# Mutating a nanobody against a glycolipid transfer protein domain

The starting design was a 125-residue nanobody, modelled with its CDR3 loop lying along a largely helical surface of a glycolipid transfer protein domain-containing protein from asterids. All structures and binding outcomes here were computed, with no experimental measurement behind them.

Target: MCTSIFPKRLENKYLSNPSEFNHLYSMVQAEIEAKTAKASSSCTNGLLWLTRAMDFLVELFRNLLEHQDWTMSQACSDSYGKTLKKWHGWLASSSFTVAMKLAPDRKKFLDVIGGTGDANLDIEKFCTNFSPFLEENHNFLASVGMDDLKAS

Starting binder: DVQLVESGGGLVQPGGSLRLSCAASGRISSGSAIGWFRQAPGKAREFVVAIFRDIIIPDAVSLEGRFTISRDNAKNTVYLQINSLRPEDTAVYYCASLPIVFSPTLPDSEDNVYWGQGTLVTVSS

Backbone model:
Amino acid sequence: MCTSIFPKRLENKYLSNPSEFNHLYSMVQAEIEAKTAKASSSCTNGLLWLTRAMDFLVELFRNLLEHQDWTMSQACSDSYGKTLKKWHGWLASSSFTVAMKLAPDRKKFLDVIGGTGDANLDIEKFCTNFSPFLEENHNFLASVGMDDLKAS
Amino acid sequence: DVQLVESGGGLVQPGGSLRLSCAASGRISSGSAIGWFRQAPGKAREFVVAIFRDIIIPDAVSLEGRFTISRDNAKNTVYLQINSLRPEDTAVYYCASLPIVFSPTLPDSEDNVYWGQGTLVTVSS
Repeated sequence: MCTSIFPKRLENKYLSNPSEFNHLYSMVQAEIEAKTAKASSSCTNGLLWLTRAMDFLVELFRNLLEHQDWTMSQACSDSYGKTLKKWHGWLASSSFTVAMKLAPDRKKFLDVIGGTGDANLDIEKFCTNFSPFLEENHNFLASVGMDDLKAS
Repeated sequence: DVQLVESGGGLVQPGGSLRLSCAASGRISSGSAIGWFRQAPGKAREFVVAIFRDIIIPDAVSLEGRFTISRDNAKNTVYLQINSLRPEDTAVYYCASLPIVFSPTLPDSEDNVYWGQGTLVTVSS
């Protein structure tokens, strides 16, 4: 339930039914009261890491918009260093290094997400639509003391 | 499921070279890398280098390319060539099987990491 949400699914769910995000915050508060919020399967842990994963994606997309001469690997590496790396230990860091080297080239990636349309416009809309949600999630997580947790 | 056995450690002089071996018994998952780690006395274990298929996962910048990893699939063995050895390279060297997972939503976990017993490298000044 809380452990795997794709970015498009999250956008559609929040934009179509904002009250479900308020319910998610209530579930997080209940987990904090029950002292189960730090469990790896908790909704709190899921929200935290999803929010951090979206930080990575937003920064990656900004890199692709602002640095037309960067390769996909360069864009990924820069975003990772700015967003996720500080929360990852050696295992996750090593896994991301491999994953970034396996990433499709820039053109192929943009063709997949843009289809026949303008990928840059779609990317700009994604960043604009999701940045306020990420700020809200970080503010909420910080208010309950859960925004600074590091991977074990 | 897989067992890893390191060998090739020993006492060497500064500036020397060593080749460490990591022999695997059993099947290594196609989604796993084989990597080298080291732990100096009183220090935390640190990542050195790993290999996933033909992809080398780079060492830390401070290691300056002195560590070279290679794989012999026929022997199910991964090697670590260490050149220009320095006293600060003194450590127990471990090989490990590392799951490669592209999932930023998962925290770091050692649950599916398999470790060898380690081989001691001592560089005497």

Numbering is sequential along each chain, without an antibody scheme. CDR3 reached from target W90 and L91 to W49 and A151, hydrogen-bonding to target S95 through its backbone. CDR2 covered target T97, V98, K101 and L102, while framework F37 rested on target W90.

## Round 1: P99→H and D108→T

Binder P99 touched target L91 and made a backbone hydrogen bond to S95; binder D108 hydrogen-bonded to the backbone of target G89 and A92. For this pair, predicted binding was lower. No reliable pose emerged, but losing proline's rigidity or aspartate's hydrogen bonds may have unsettled the loop.

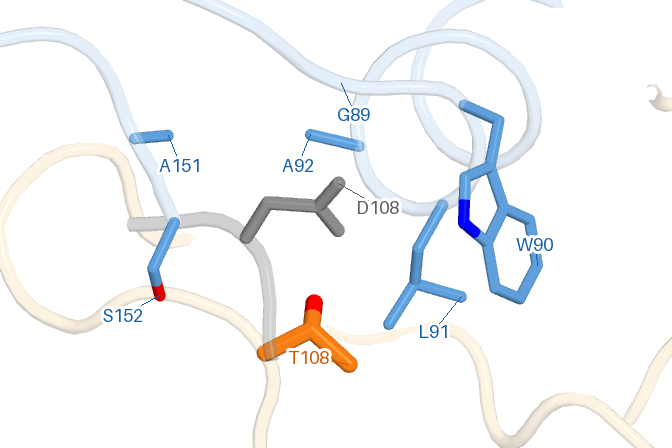
D108→T overlaid on the earlier pose near target G89, L91 and A92, with the old side chain gray, the new orange and target residues blue. The close-ups each come from a single predicted structure, whose polar contacts are dashed; only those that persist from model to model count as bonds in the text.

## Round 2: I100→R and S103→A

Binder I100 lay against target S95 and V98, while binder S103 only grazed F96. Swapping in these mutations left a weaker predicted binder. Its placement was uncertain, though a charged arginine plausibly suited the nonpolar V98 poorly.

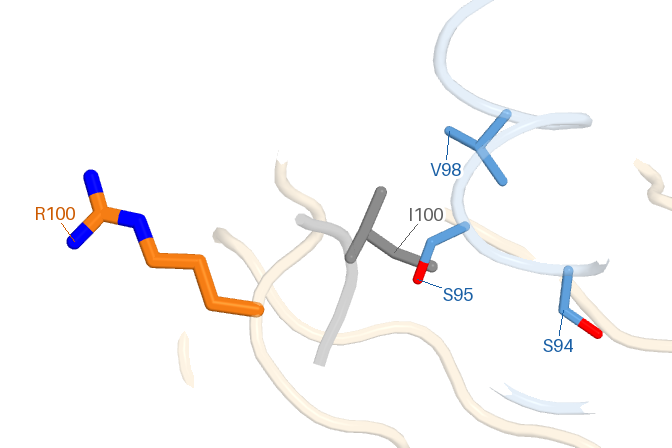
I100→R overlaid on the earlier pose beside target S94, S95 and V98.

## Round 3: L98→S and P99→G

Binder L98 packed against target W90 and L91, and binder P99 against L91 as well. The prediction flagged a possible affinity loss. The complex could not be modelled confidently; serine would offer less nonpolar surface, and glycine would loosen the backbone.

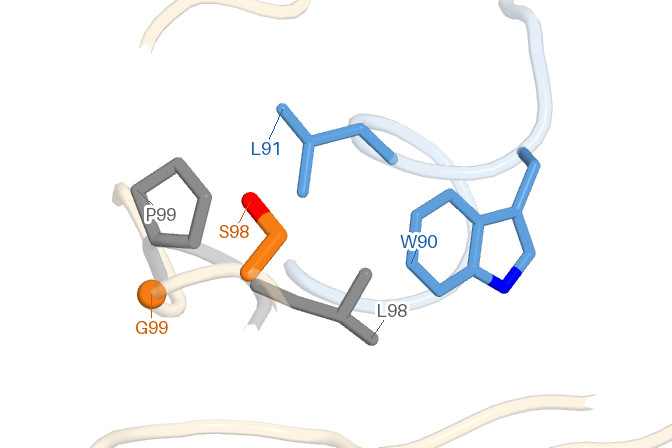
L98→S and P99→G beside target W90 and L91.

## Round 4: F102→H and T105→N

Binder F102 contacted target A99, and binder T105 contacted target L50. With both mutations made, predicted binding went down. No dependable pose resulted, but both replacements brought more polar groups to nonpolar partners, a possible cause.

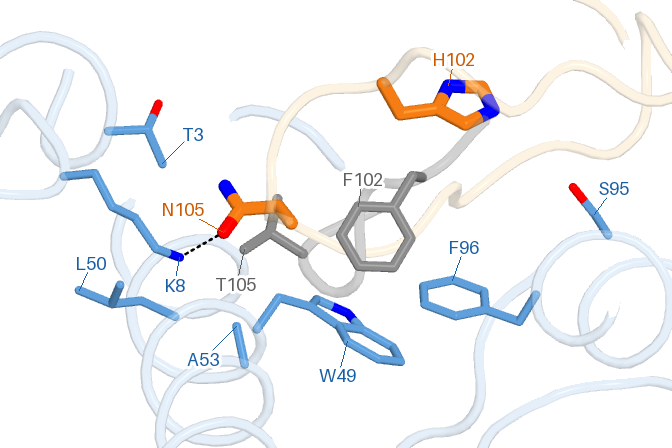
F102→H and T105→N near target W49, L50, A53 and F96.

## Round 5: I57→M and I100→S

Binder I57, in CDR2, sat on target T97 and V98, and binder I100 on S95 and V98. Afterwards, the binder showed a predicted loss in affinity relative to the starting design, still the current lead. The pose was again unresolved. Removing both isoleucines may have weakened the packing around target V98.

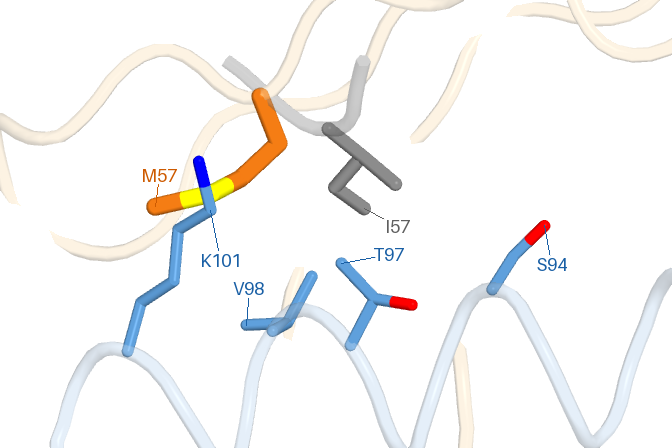
I57→M beside target S94, T97, V98 and K101.

## Round 6: V101→I and L106→P

Binder V101 hydrogen-bonded to target S95 through its backbone, and binder L106 had no stable contact. So mutated, the binder was predicted to bind more strongly, and it became the current lead.

I101 kept the backbone bond, and P106 packed against target W49 and A151. Binder P104 gained a backbone hydrogen bond to target H88 and binder P107 reached L91, while binder D108 left L91 and A92. Proline may have shaped the loop favorably, although the mutations were not tested separately.

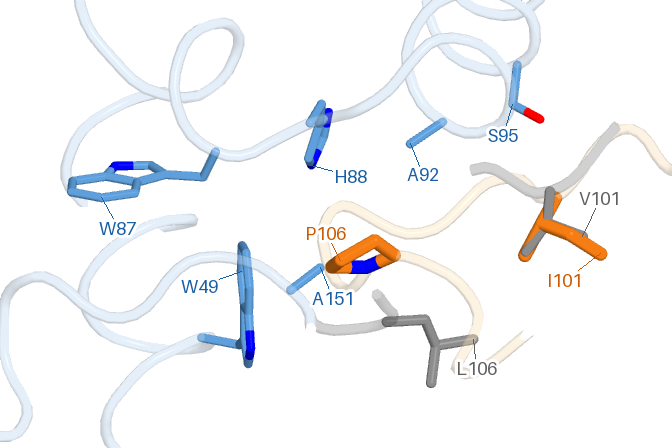
V101→I and L106→P near target W49, H88, S95 and A151, with the old binder overlaid on the new pose.

## Round 7: S109→N

Binder S109 just brushed target L91. For S109→N, predicted binding was about steady, and the current lead retained serine. Asparagine made similarly marginal contact, suggesting that neither side chain contributed much.

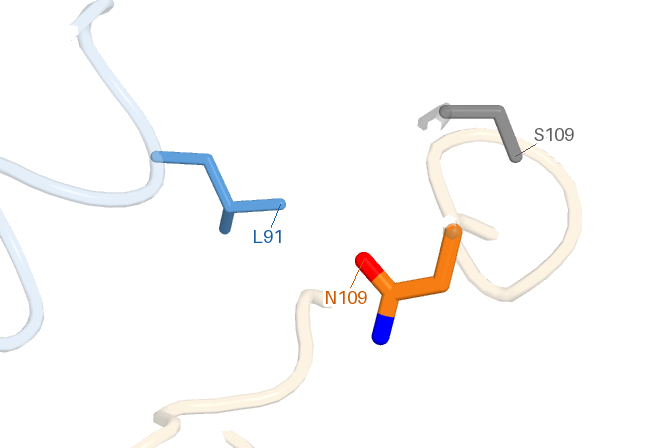
S109→N beside target L91.

## Round 8: F102→L and T105→L

In the current lead, binder F102 touched target V98, A99 and L102, and binder T105 touched W49. Swapping in the leucines gave a stronger predicted binder, and both were carried forward.

Binder L102 retained only target A99, and L105 stayed on W49. Binder F47, I100 and P107 gained packing on target W90, S94 and A92, respectively, while binder P104 lost contacts, including its H88 bond. Leucine may have suited the tryptophan better than threonine did, or the smaller residue at 102 may have let the loop settle.

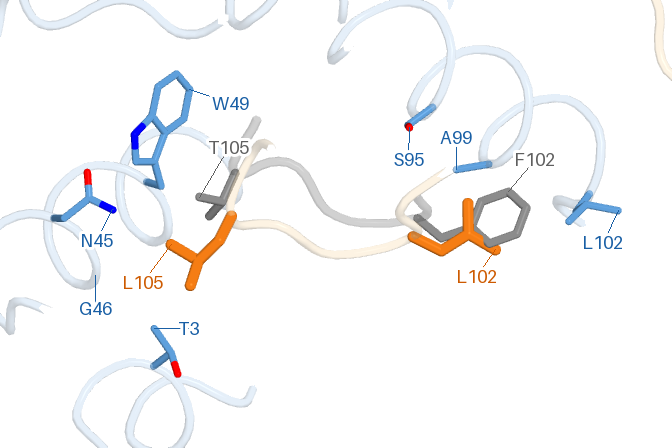
F102→L and T105→L near target W49, S95, A99 and L102.

## Round 9: L98→Y

Binder L98 still rested on target W90 and L91. The prediction flagged a possible large affinity gain, and this variant became the current lead.

Tyrosine kept that packing and added contact and a hydrogen bond with target S94, which binder I100 no longer touched. Further along, the backbones of binder P107, D108 and S109 formed hydrogen bonds with target S152. The ring probably preserved the nonpolar fit while its hydroxyl reached the serine, perhaps positioning the rest of the loop.

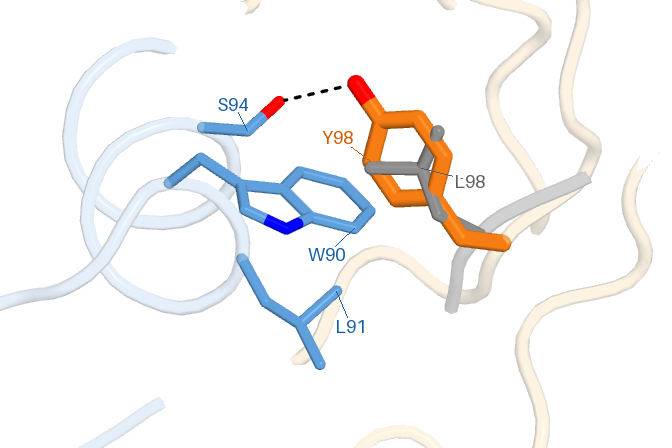
L98→Y beside target W90, L91 and S94.

## Round 10: V113→A

Binder V113 packed against target W90 and L91. With alanine there, predicted binding went down. The shorter side chain made no lasting contact, and the loop's bonds to target S152 disappeared, although binder D108 gained one to S40. Valine apparently both covered the nonpolar patch and braced the loop.

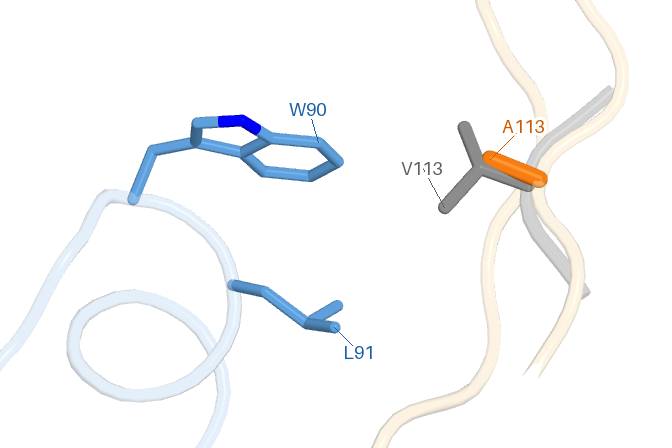
V113→A beside target W90 and L91.

## Round 11: L102→F and P106→G

Binder L102 touched target A99, and binder P106 lay against W49 and A151. After these mutations, the binder showed a predicted loss in affinity relative to the current lead.

Phenylalanine regained target V98 and L102, but glycine had no stable contact. Binder P107 lost its packing on target L91 and A92 and its backbone bond to S152. Added flexibility at 106 may have outweighed the ring's wider contact.

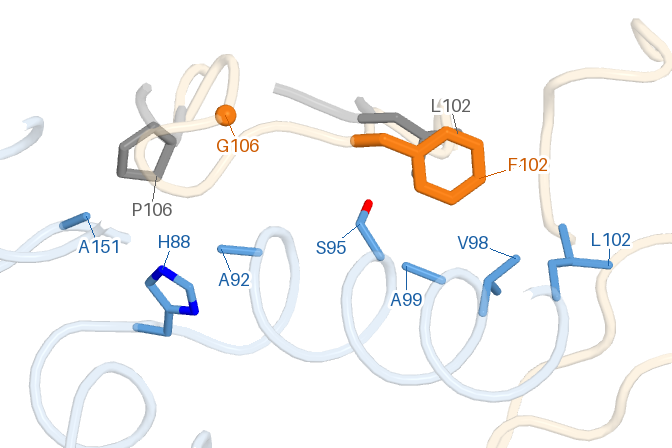
L102→F and P106→G near target V98, A99, L102 and A151.

## Round 12: I57→S

Binder I57 now spanned target S94, T97 and V98. With serine in its place, the binder was predicted to bind less strongly.

S57 touched only target T97. Binder F47 shifted from target W90 to S94 and T97, binder Y98 lost its S94 hydrogen bond, and binder L102 left A99. Isoleucine's bulk probably helped hold the wider interface in register.

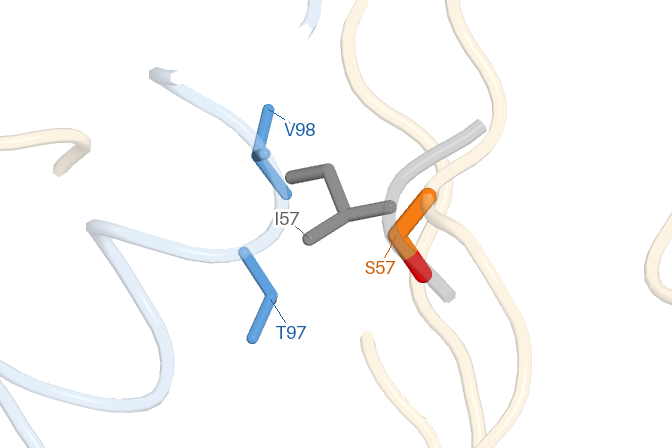
I57→S beside target T97 and V98, with the old binder overlaid on the new pose.

## Round 13: Y98→L and I101→V

Binder Y98 engaged target W90, L91 and S94, while binder I101 made its backbone bond to S95. For this double reversion, predicted binding was far lower.

Valine preserved the S95 bond, but leucine did not reach target S94, and the loop's bonds to S152 vanished. This mirrored round 9, pointing to the loss of tyrosine as the likely main cause.

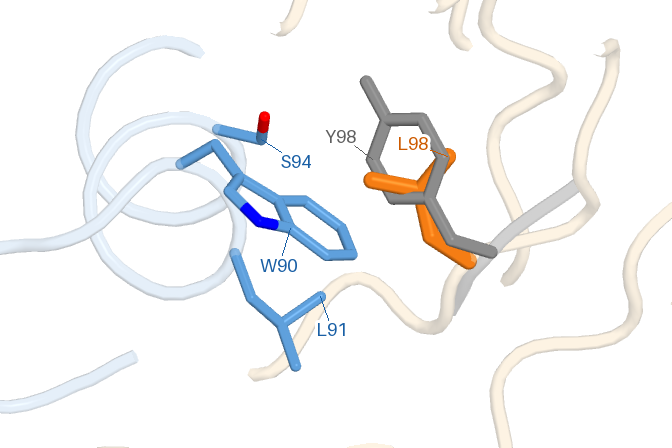
Y98→L beside target W90, L91 and S94.

## Round 14: P106→I

Binder P106 contacted target W49 and A151. Swapping in isoleucine left a weaker predicted binder.

I106 found no steady partner, and binder P107 again lost target L91, A92 and S152. New contacts from binder L105 to target L50, and from binder D108 to L91 and A92, evidently did not compensate. Proline's backbone constraint seemed to matter more than nonpolar bulk.

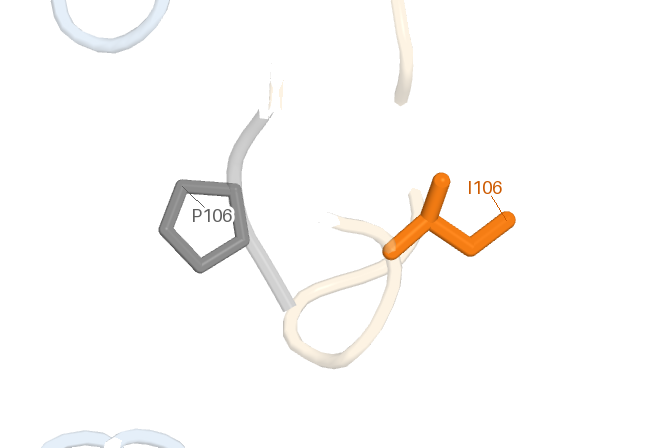
P106→I with the old binder overlaid on the new pose and no target residue close enough to draw.

## Round 15: L105→F and P106→L

Binder L105 and P106 both lay against target W49, with P106 also touching A151. The prediction flagged a possible affinity loss.

F105 moved to target P7, G46 and L50, and L106 to H88 and A92, so both left W49. Binder P107 lost the same contacts as in rounds 11 and 14, implicating proline's removal, though phenylalanine may also have contributed.

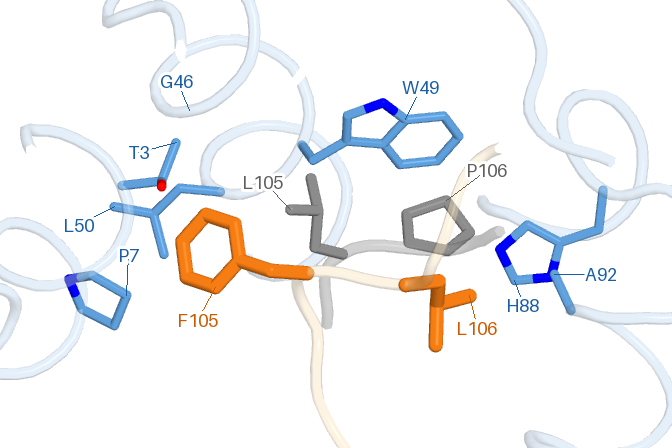
L105→F and P106→L near target P7, G46, W49, L50, H88 and A92.

## The best design and what the target favors

The best design came from round 9 and carried L98→Y, V101→I, F102→L, T105→L and L106→P. It was predicted to bind far better than the start, with a confidently modelled interface.

Final binder: DVQLVESGGGLVQPGGSLRLSCAASGRISSGSAIGWFRQAPGKAREFVVAIFRDIIIPDAVSLEGRFTISRDNAKNTVYLQINSLRPEDTAVYYCASYPIILSPLPPDSEDNVYWGQGTLVTVSS

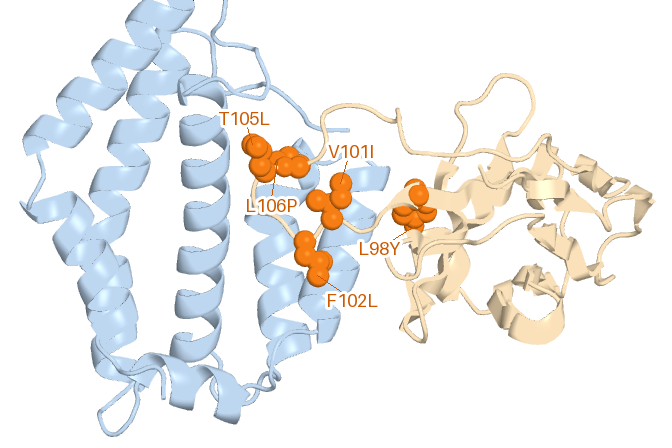
The final complex, with the target pale blue, the binder pale orange and side chains differing from the start as orange spheres.

The predictions favored nonpolar cover for target W90 and L91, supplied chiefly by binder Y98 and V113, with framework F37, F47 and W115 also on W90. Tyrosine at 98, which additionally hydrogen-bonded to target S94, gave the clearest single gain. Around target V98, they favored isoleucine at binder 57 and, less certainly, at 100.

Near target W49, they favored proline at binder 106, apparently helping to present the following backbone to target S152. I101, L102 and L105 were adopted only in paired mutations, so their individual value remained uncertain. Binder 109 tolerated either serine or asparagine.

The predictions argued against shrinking binder 57 or 113, replacing the proline at 106, and, on the evidence of paired mutations only, placing small or polar residues at the nonpolar contacts of CDR3.